Scientist: This site on a bacterial glycolipid-binding domain-containing protein mixes aromatic rings and prolines with charged side chains and exposed backbone. How does a binder cover the greasy parts without stranding polar groups away from water? We start from a helical minibinder of 91 residues.

Target: MTSSIIWHRLDLPGHEIGKLVLRDDHRELSGTAIFTYERNPCKLDYLVVCDTGWRTRLARVTGVVGDREIDLSVSVDEEQRWRFNGDDCPAVSGCVDIDFGFSPSTNLLPVRRLSLKVGAAAEVKAAWLPFPSLTFEVLSQVYRRVGERTYQYESGDGTFVRVLEVNEAGFVTKYPGLWQAE

Starting binder: GLTPEEARRERDRIRRLAARVAEKMRRLQAEIDAAGDRDARRKLKALQRRLRRILRKLARARPDELAETNIQMRHLFDRVHALAHEFRARQ

Backbone model:
Amino acid sequence: MTSSIIWHRLDLPGHEIGKLVLRDDHRELSGTAIFTYERNPCKLDYLVVCDTGWRTRLARVTGVVGDREIDLSVSVDEEQRWRFNGDDCPAVSGCVDIDFGFSPSTNLLPVRRLSLKVGAAAEVKAAWLPFPSLTFEVLSQVYRRVGERTYQYESGDGTFVRVLEVNEAGFVTKYPGLWQAE
Amino acid sequence: GLTPEEARRERDRIRRLAARVAEKMRRLQAEIDAAGDRDARRKLKALQRRLRRILRKLARARPDELAETNIQMRHLFDRVHALAHEFRARQ
């Protein structure tokens, strides 16, 4: 089963395509974000491979941020130990989901993994790749399912709160102020 | 559009984020001054000016401008974070 989506950015000039493929033994989330950041052209191609329980196992991000070439490889073992370009990354040890600061695509991962009922909430610690640094940090988050297709997302110790709309596949379709599906 | 109460909560979120940005800048300033890194000091000053501009915008913001103002503050936070990372990698 394959699902795809196109977003435009609301905060910067840019667009992104995302694609989800369900395989018998894993999940593939991929896409390409093309945008302008502080007059720098950016193109980031990504792949995230999860197990059937939506736990992140591998990720790759390649492309450019202005003149900076990007080539990031991520692997995660069954004990949630993360490696970043071949090196151990204990800073995000124990995190389950990867979260790309440059894309709404990875929000799908906790939406599918948590399987919240309407009215339920869960705290998550994500292995976050903030943009533009693209260096792993832990990001504490709360997801609260407030309707059939809506989640209240919170991060930054409550300094950032948005109600996200999602589609049947779990892709964010409306991220107020940041991304909107076409 | 935001209701008056939603607008009040969003203003409070922006103020709290601004306080976090200012504290991060304060800590980074001390590190940069100790290292004597003139390029990093110049970059941080530019970001401090941007913080003051966003705070002036917040003071005048109508409810329909608050979402954009929050995003601008988040971008500033990300810029300060990136500068800190760049600076510490050189140490």

Colleague: We can compare each variant with the running best, initially that starting binder. Every structure and outcome here is computed, and none comes from an assay.

Scientist: The binder's His81, on helix 3, hydrogen-bonds to the target's Glu137 and rests against it. Does H81I leave affinity intact?

Colleague: No, predicted affinity drops, and the variant has no reliable placement on the target. Isoleucine cannot supply that hydrogen bond, which this design may depend on.

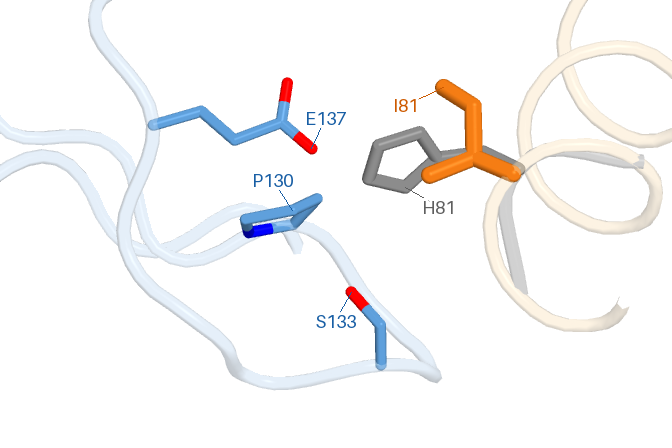
H81I overlaid on the earlier pose, with the old side chain gray, the new one orange, and target Pro130, Ser133 and Glu137 blue. Here and below, any dashes link polar atoms that lie close in one sampled model; the discussion ignores those that don't recur across predictions.

Scientist: The binder's Asp78, also on helix 3, only grazes the target's Phe131 and Pro132. Tighter or looser binding after D78F?

Colleague: Much looser, as modelled, with no clear binding arrangement. A ring seems a natural partner for that nonpolar loop, but it may be too bulky here.

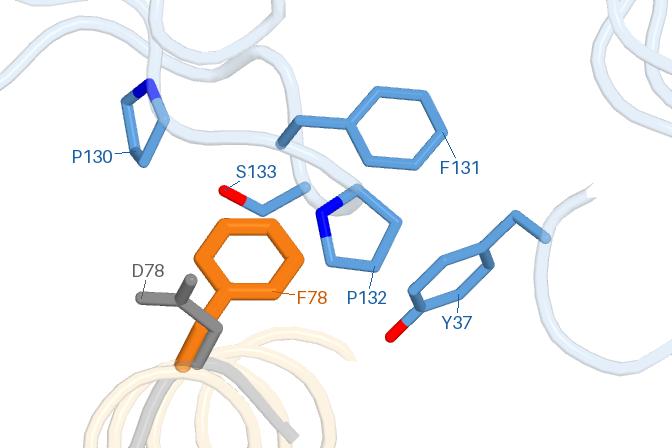
D78F overlaid on the earlier pose, near target Tyr37, Phe131 and Pro132.

Scientist: On helix 1, the binder's Arg13 lies across the target's Thr159 and Val161. If we introduce R13P, should we expect improvement?

Colleague: No, expect a steep decline. The complex becomes uncertain, plausibly because proline both removes a long packing side chain and disrupts the helix's backbone hydrogen bonding.

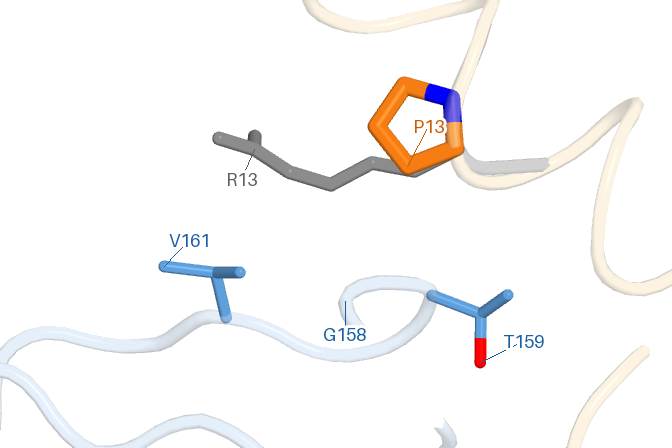
R13P overlaid on the earlier pose, beside target Gly158, Thr159 and Val161.

Scientist: Back at the binder's His81, partner of target Glu137, what is the expected outcome of H81Y?

Colleague: Probably greatly diminished binding, with no dependable contacts to inspect. Tyrosine can donate a hydrogen bond, but its longer reach may put the donor in an unsuitable place.

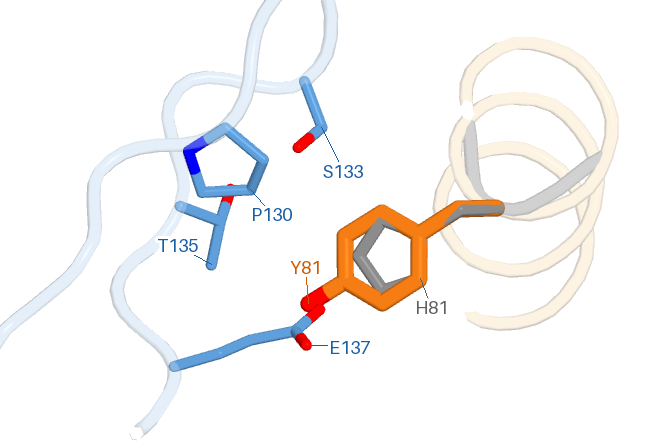
H81Y overlaid on the earlier pose, near target Ser133, Thr135 and Glu137.

Scientist: The binder's Glu10, on helix 1, forms a salt bridge with target Arg162, while its Asp78 brushes target Phe131 and Pro132. I'm curious whether E10R+D78S holds the target more firmly than the running best does.

Colleague: No, far less firmly in the prediction, which settles on no arrangement. Turning a salt bridge into two neighboring positive charges could hurt, but I cannot separate that from losing the aspartate.

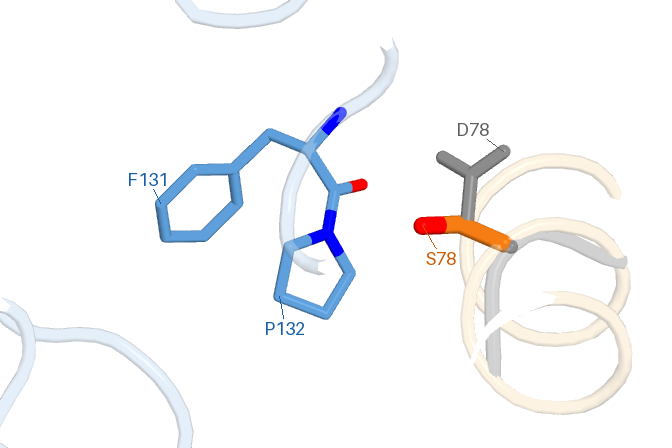
D78S overlaid on the earlier pose, beside target Phe131 and Pro132.

Scientist: The binder's Arg20, on helix 1, hydrogen-bonds to the backbone of target Gly156, and its Arg74, on helix 3, leans on target Phe160. Does R20I+R74F preserve affinity?

Colleague: No, computed affinity falls sharply, and the binder's position is uncertain. A rigid ring may fit poorly where flexible arginine lies, though either change could be responsible.

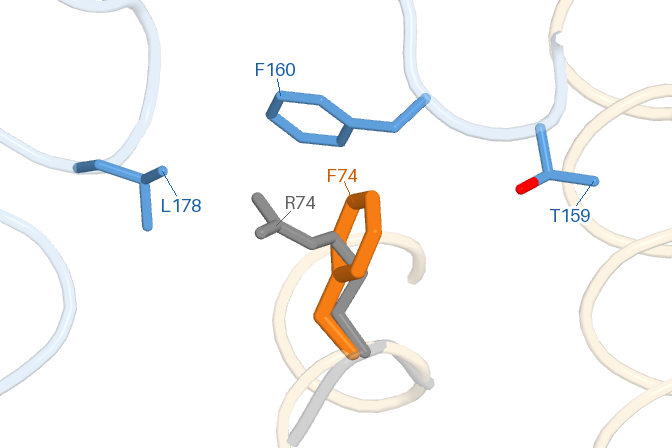
R74F overlaid on the earlier pose, near target Thr159, Phe160 and Leu178.

Scientist: Take the binder's Arg20 alone, with its bond to target Gly156. Tighter or looser after R20L?

Colleague: Neither, really, by prediction. Leucine just skims the target's Gly156 and Thr159, so that hydrogen bond appears dispensable. The starting binder remains the running best.

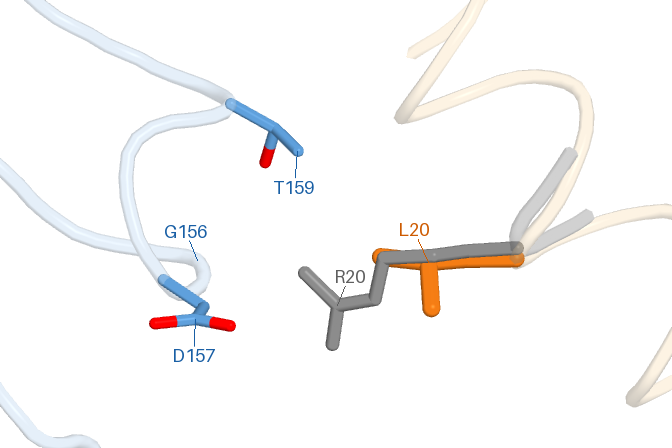
R20L beside target Gly156, Asp157 and Thr159.

Scientist: The binder's Arg13 covers target Thr159 and Val161, and its Arg74 meets target Phe160. Should we expect R13K+R74E to improve things?

Colleague: No, expect a large decline, without a credible docked structure. Lysine keeps the charge but lacks arginine's flat guanidinium group, while glutamate is shorter and negative. Either could spoil the packing.

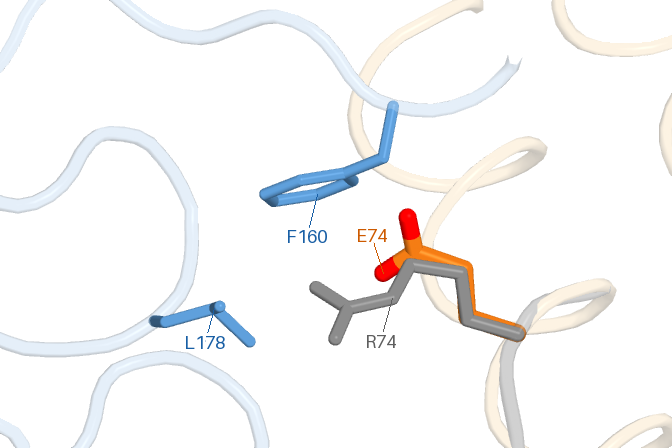
R74E overlaid on the earlier pose, near target Phe160 and Leu178.

Scientist: What should we expect from H81N, which replaces the binder's histidine against target Glu137 with a small amide?

Colleague: Probably much weaker binding, with the interface unresolved. Polarity alone seems insufficient. Since isoleucine and tyrosine also fall short, this design may rely on histidine's particular shape and hydrogen-bond geometry.

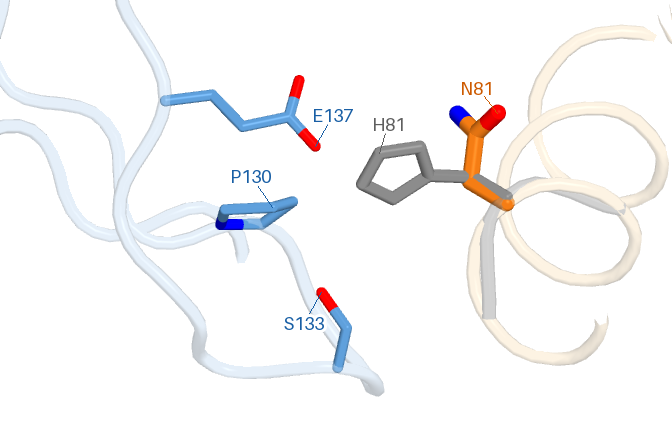
H81N overlaid on the earlier pose, near target Pro130, Ser133 and Glu137.

Scientist: The binder's Ala67, on helix 3, scarcely reaches target Arg162, and its Arg20 bonds to target Gly156. Does R20I+A67I hold the target more firmly than the running best?

Colleague: Yes, far more firmly, as modelled, and both changes carry forward. Binder Ile20 brushes target Thr159, while binder Ile67 lightly meets target Arg162, Pro176 and Gly177. The binder's Arg16 also gains a hydrogen bond to target Asp157's backbone and packing against Thr159. The isoleucines' own contacts are slight for such a gain, so they may help the helices seat better. Neither can take sole credit.

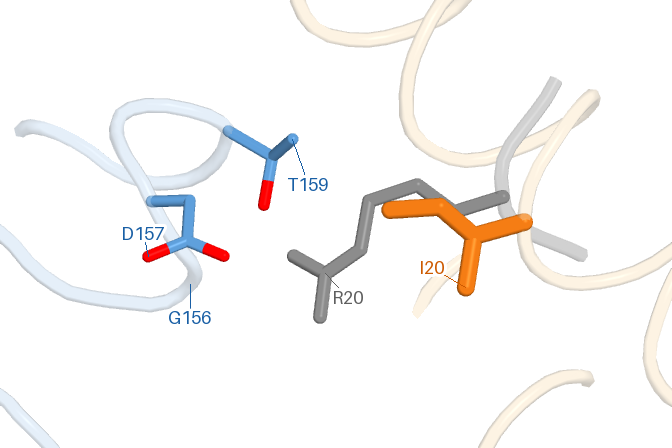
R20I beside target Gly156, Asp157 and Thr159.

Scientist: In this new running best, Ile20 skims target Thr159, and Ile71, on helix 3, nestles against target Gly177 and Leu178. Does affinity survive I20A+I71F?

Colleague: No, predicted affinity drops a long way, leaving no trustworthy pose. Phenylalanine may crowd its neighbors, or alanine may give up something isoleucine provides. The pair leaves that open.

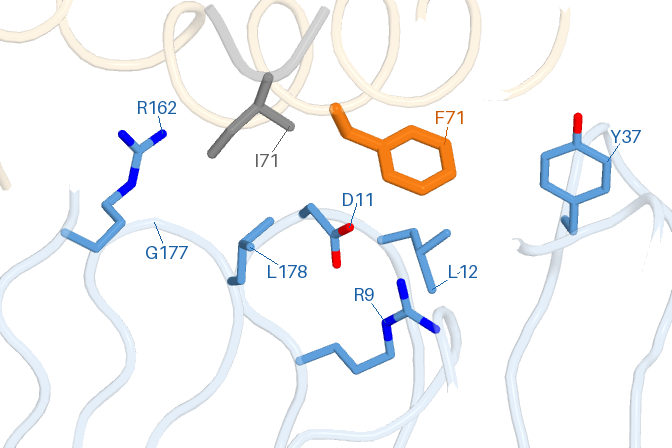
I71F among target Asp11, Tyr37, Arg162, Gly177 and Leu178.

Scientist: The binder's Asn70, on helix 3, now hydrogen-bonds to the backbone of target Thr159. Tighter or looser with N70V?

Colleague: Looser, in the prediction. Valine makes only glancing contact with target Phe160 and Arg162. On helix 1, binder Arg16 loses a bond to target Gly158's backbone, and binder Leu17 loses its packing against target Thr159. Asparagine's hydrogen bond may therefore help position both helices.

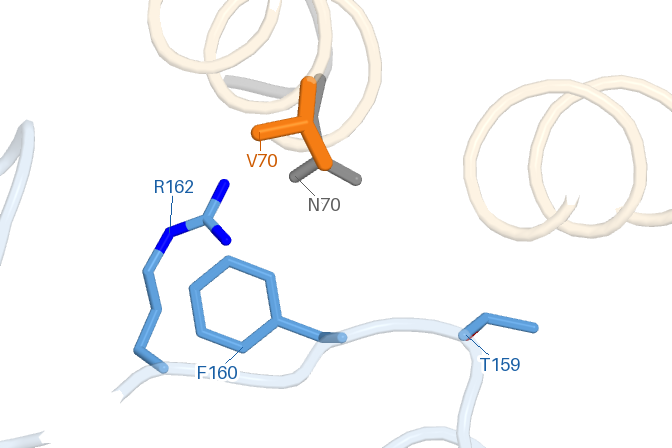
N70V beside target Thr159, Phe160 and Arg162.

Scientist: With binder Arg74 against target Phe160, and binder Asp78 at the edge of target Phe131 and Pro132, should R74M+D78I bring an improvement?

Colleague: No, expect a severe decline, with no well-defined complex. Greasier side chains apparently do not guarantee a fit beside these rings, though I cannot say which change costs more.

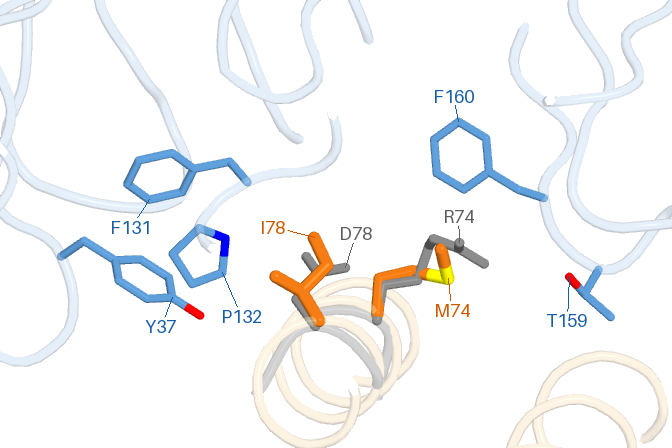
R74M+D78I overlaid on the earlier pose, near target Phe131, Pro132 and Phe160.

Scientist: The binder's His81 still touches and hydrogen-bonds to target Glu137. What is the expected outcome of H81I with R20I+A67I in place?

Colleague: Probably improved binding, and this becomes the running best. Binder Ile81 sits against target Trp128 and Glu137, and binder Ala82 gains contact with target Ser133. The same change is unfavorable in the starting binder, so context matters. Perhaps a better-seated helix can afford to trade the hydrogen bond for nonpolar contact with tryptophan.

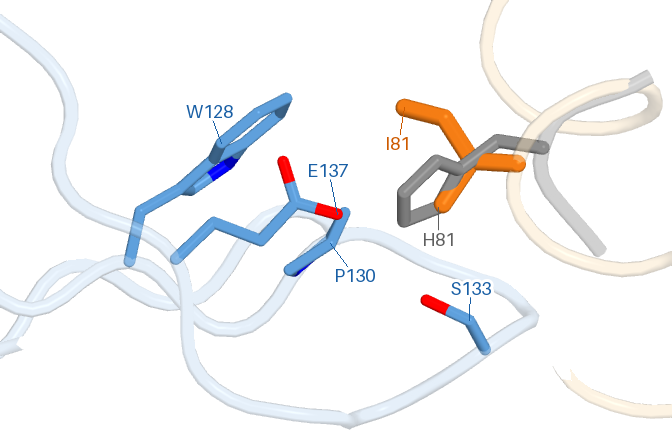
H81I among target Trp128, Pro130, Ser133 and Glu137.

Scientist: The binder's Arg16 bonds to target Asp157's backbone and lies along Thr159, while its Arg74 rests on target Phe160. I wonder whether R16Y+R74A grips more firmly than the running best.

Colleague: No, much less firmly, as computed, and no convincing placement emerges. Tyrosine may miss the backbone bond, and alanine is probably too short to cover the ring. Their effects cannot be separated.

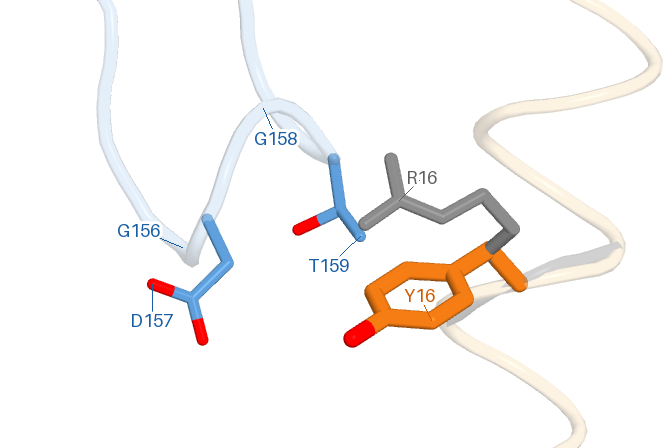
R16Y overlaid on the earlier pose, near target Asp157, Gly158 and Thr159.

Scientist: The binder's Ile71 fits against target Gly177 and Leu178. Does I71L leave affinity intact?

Colleague: No, predicted affinity drops. Leucine meets the same two residues, so the contacts do not explain it. The position of the side chain's branch may matter.

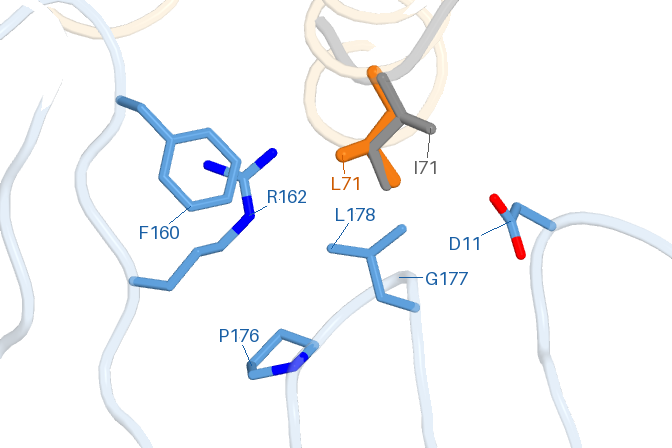
I71L among target Phe160, Pro176, Gly177 and Leu178.

Scientist: And the binder's Arg74, lying on target Phe160: tighter or looser after R74P?

Colleague: Far looser, by prediction, with no reliable bound structure. Proline probably distorts helix 3 as well as removing the contact, so this says little about arginine specifically.

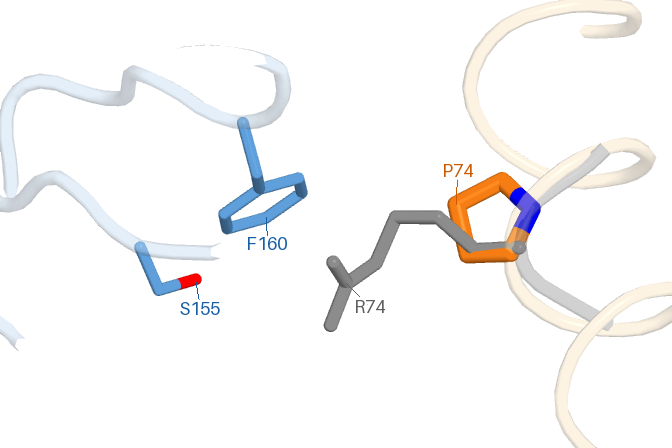
R74P overlaid on the earlier pose, beside target Ser155 and Phe160.

Scientist: Which design ranks best overall?

Colleague: The one carrying R20I+A67I+H81I. It is predicted to bind far better than the start, with a confidently modelled interface.

Its sequence is: GLTPEEARRERDRIRRLAAIVAEKMRRLQAEIDAAGDRDARRKLKALQRRLRRILRKLARARPDELIETNIQMRHLFDRVIALAHEFRARQ

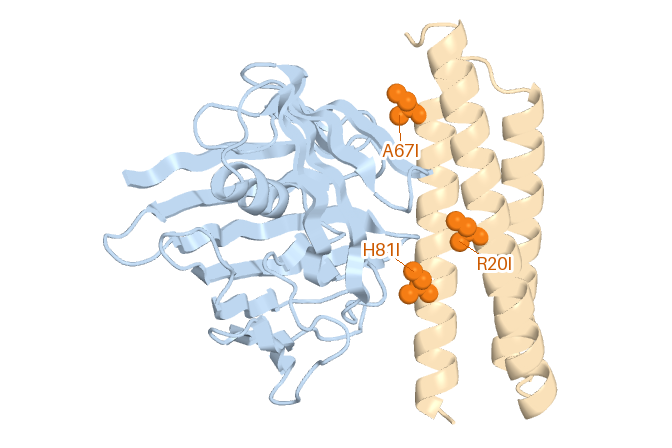
The whole final complex, with the target pale blue, the binder pale orange and the side chains of R20I+A67I+H81I as orange spheres.

Scientist: So what does this target want from a binder?

Colleague: The predictions favor branched nonpolar side chains set among well-placed polar contacts. That means isoleucine at binder positions 20 and 67, supported as a pair, and at 71 against target Gly177 and Leu178. With that pair present, they also favor isoleucine at 81, against target Trp128. Without it, histidine does best of the residues tried there.

They favor keeping binder Asn70 for its bond to target Thr159's backbone. Long arginines appear to suit binder positions 13 and 16, along the target's Asp157 to Val161 stretch, and 74, over target Phe160, though that evidence comes from paired changes or prolines.

In the modelled complex, binder Glu10 forms a salt bridge with target Arg162, and binder Arg50 and Arg79 do so with target Glu38. Binder His75 and His85 hydrogen-bond to target Asp11 and Thr135, respectively. No variant isolates these contacts.

The predictions argue against prolines in the contacting helices, and for caution in replacing binder Asp78, however lightly it touches. Every variant that adds phenylalanine or tyrosine, or reverses a charge, also fares much worse, although several carry a second change. Even beside the target's aromatic rings, they favor fit over sheer hydrophobic bulk.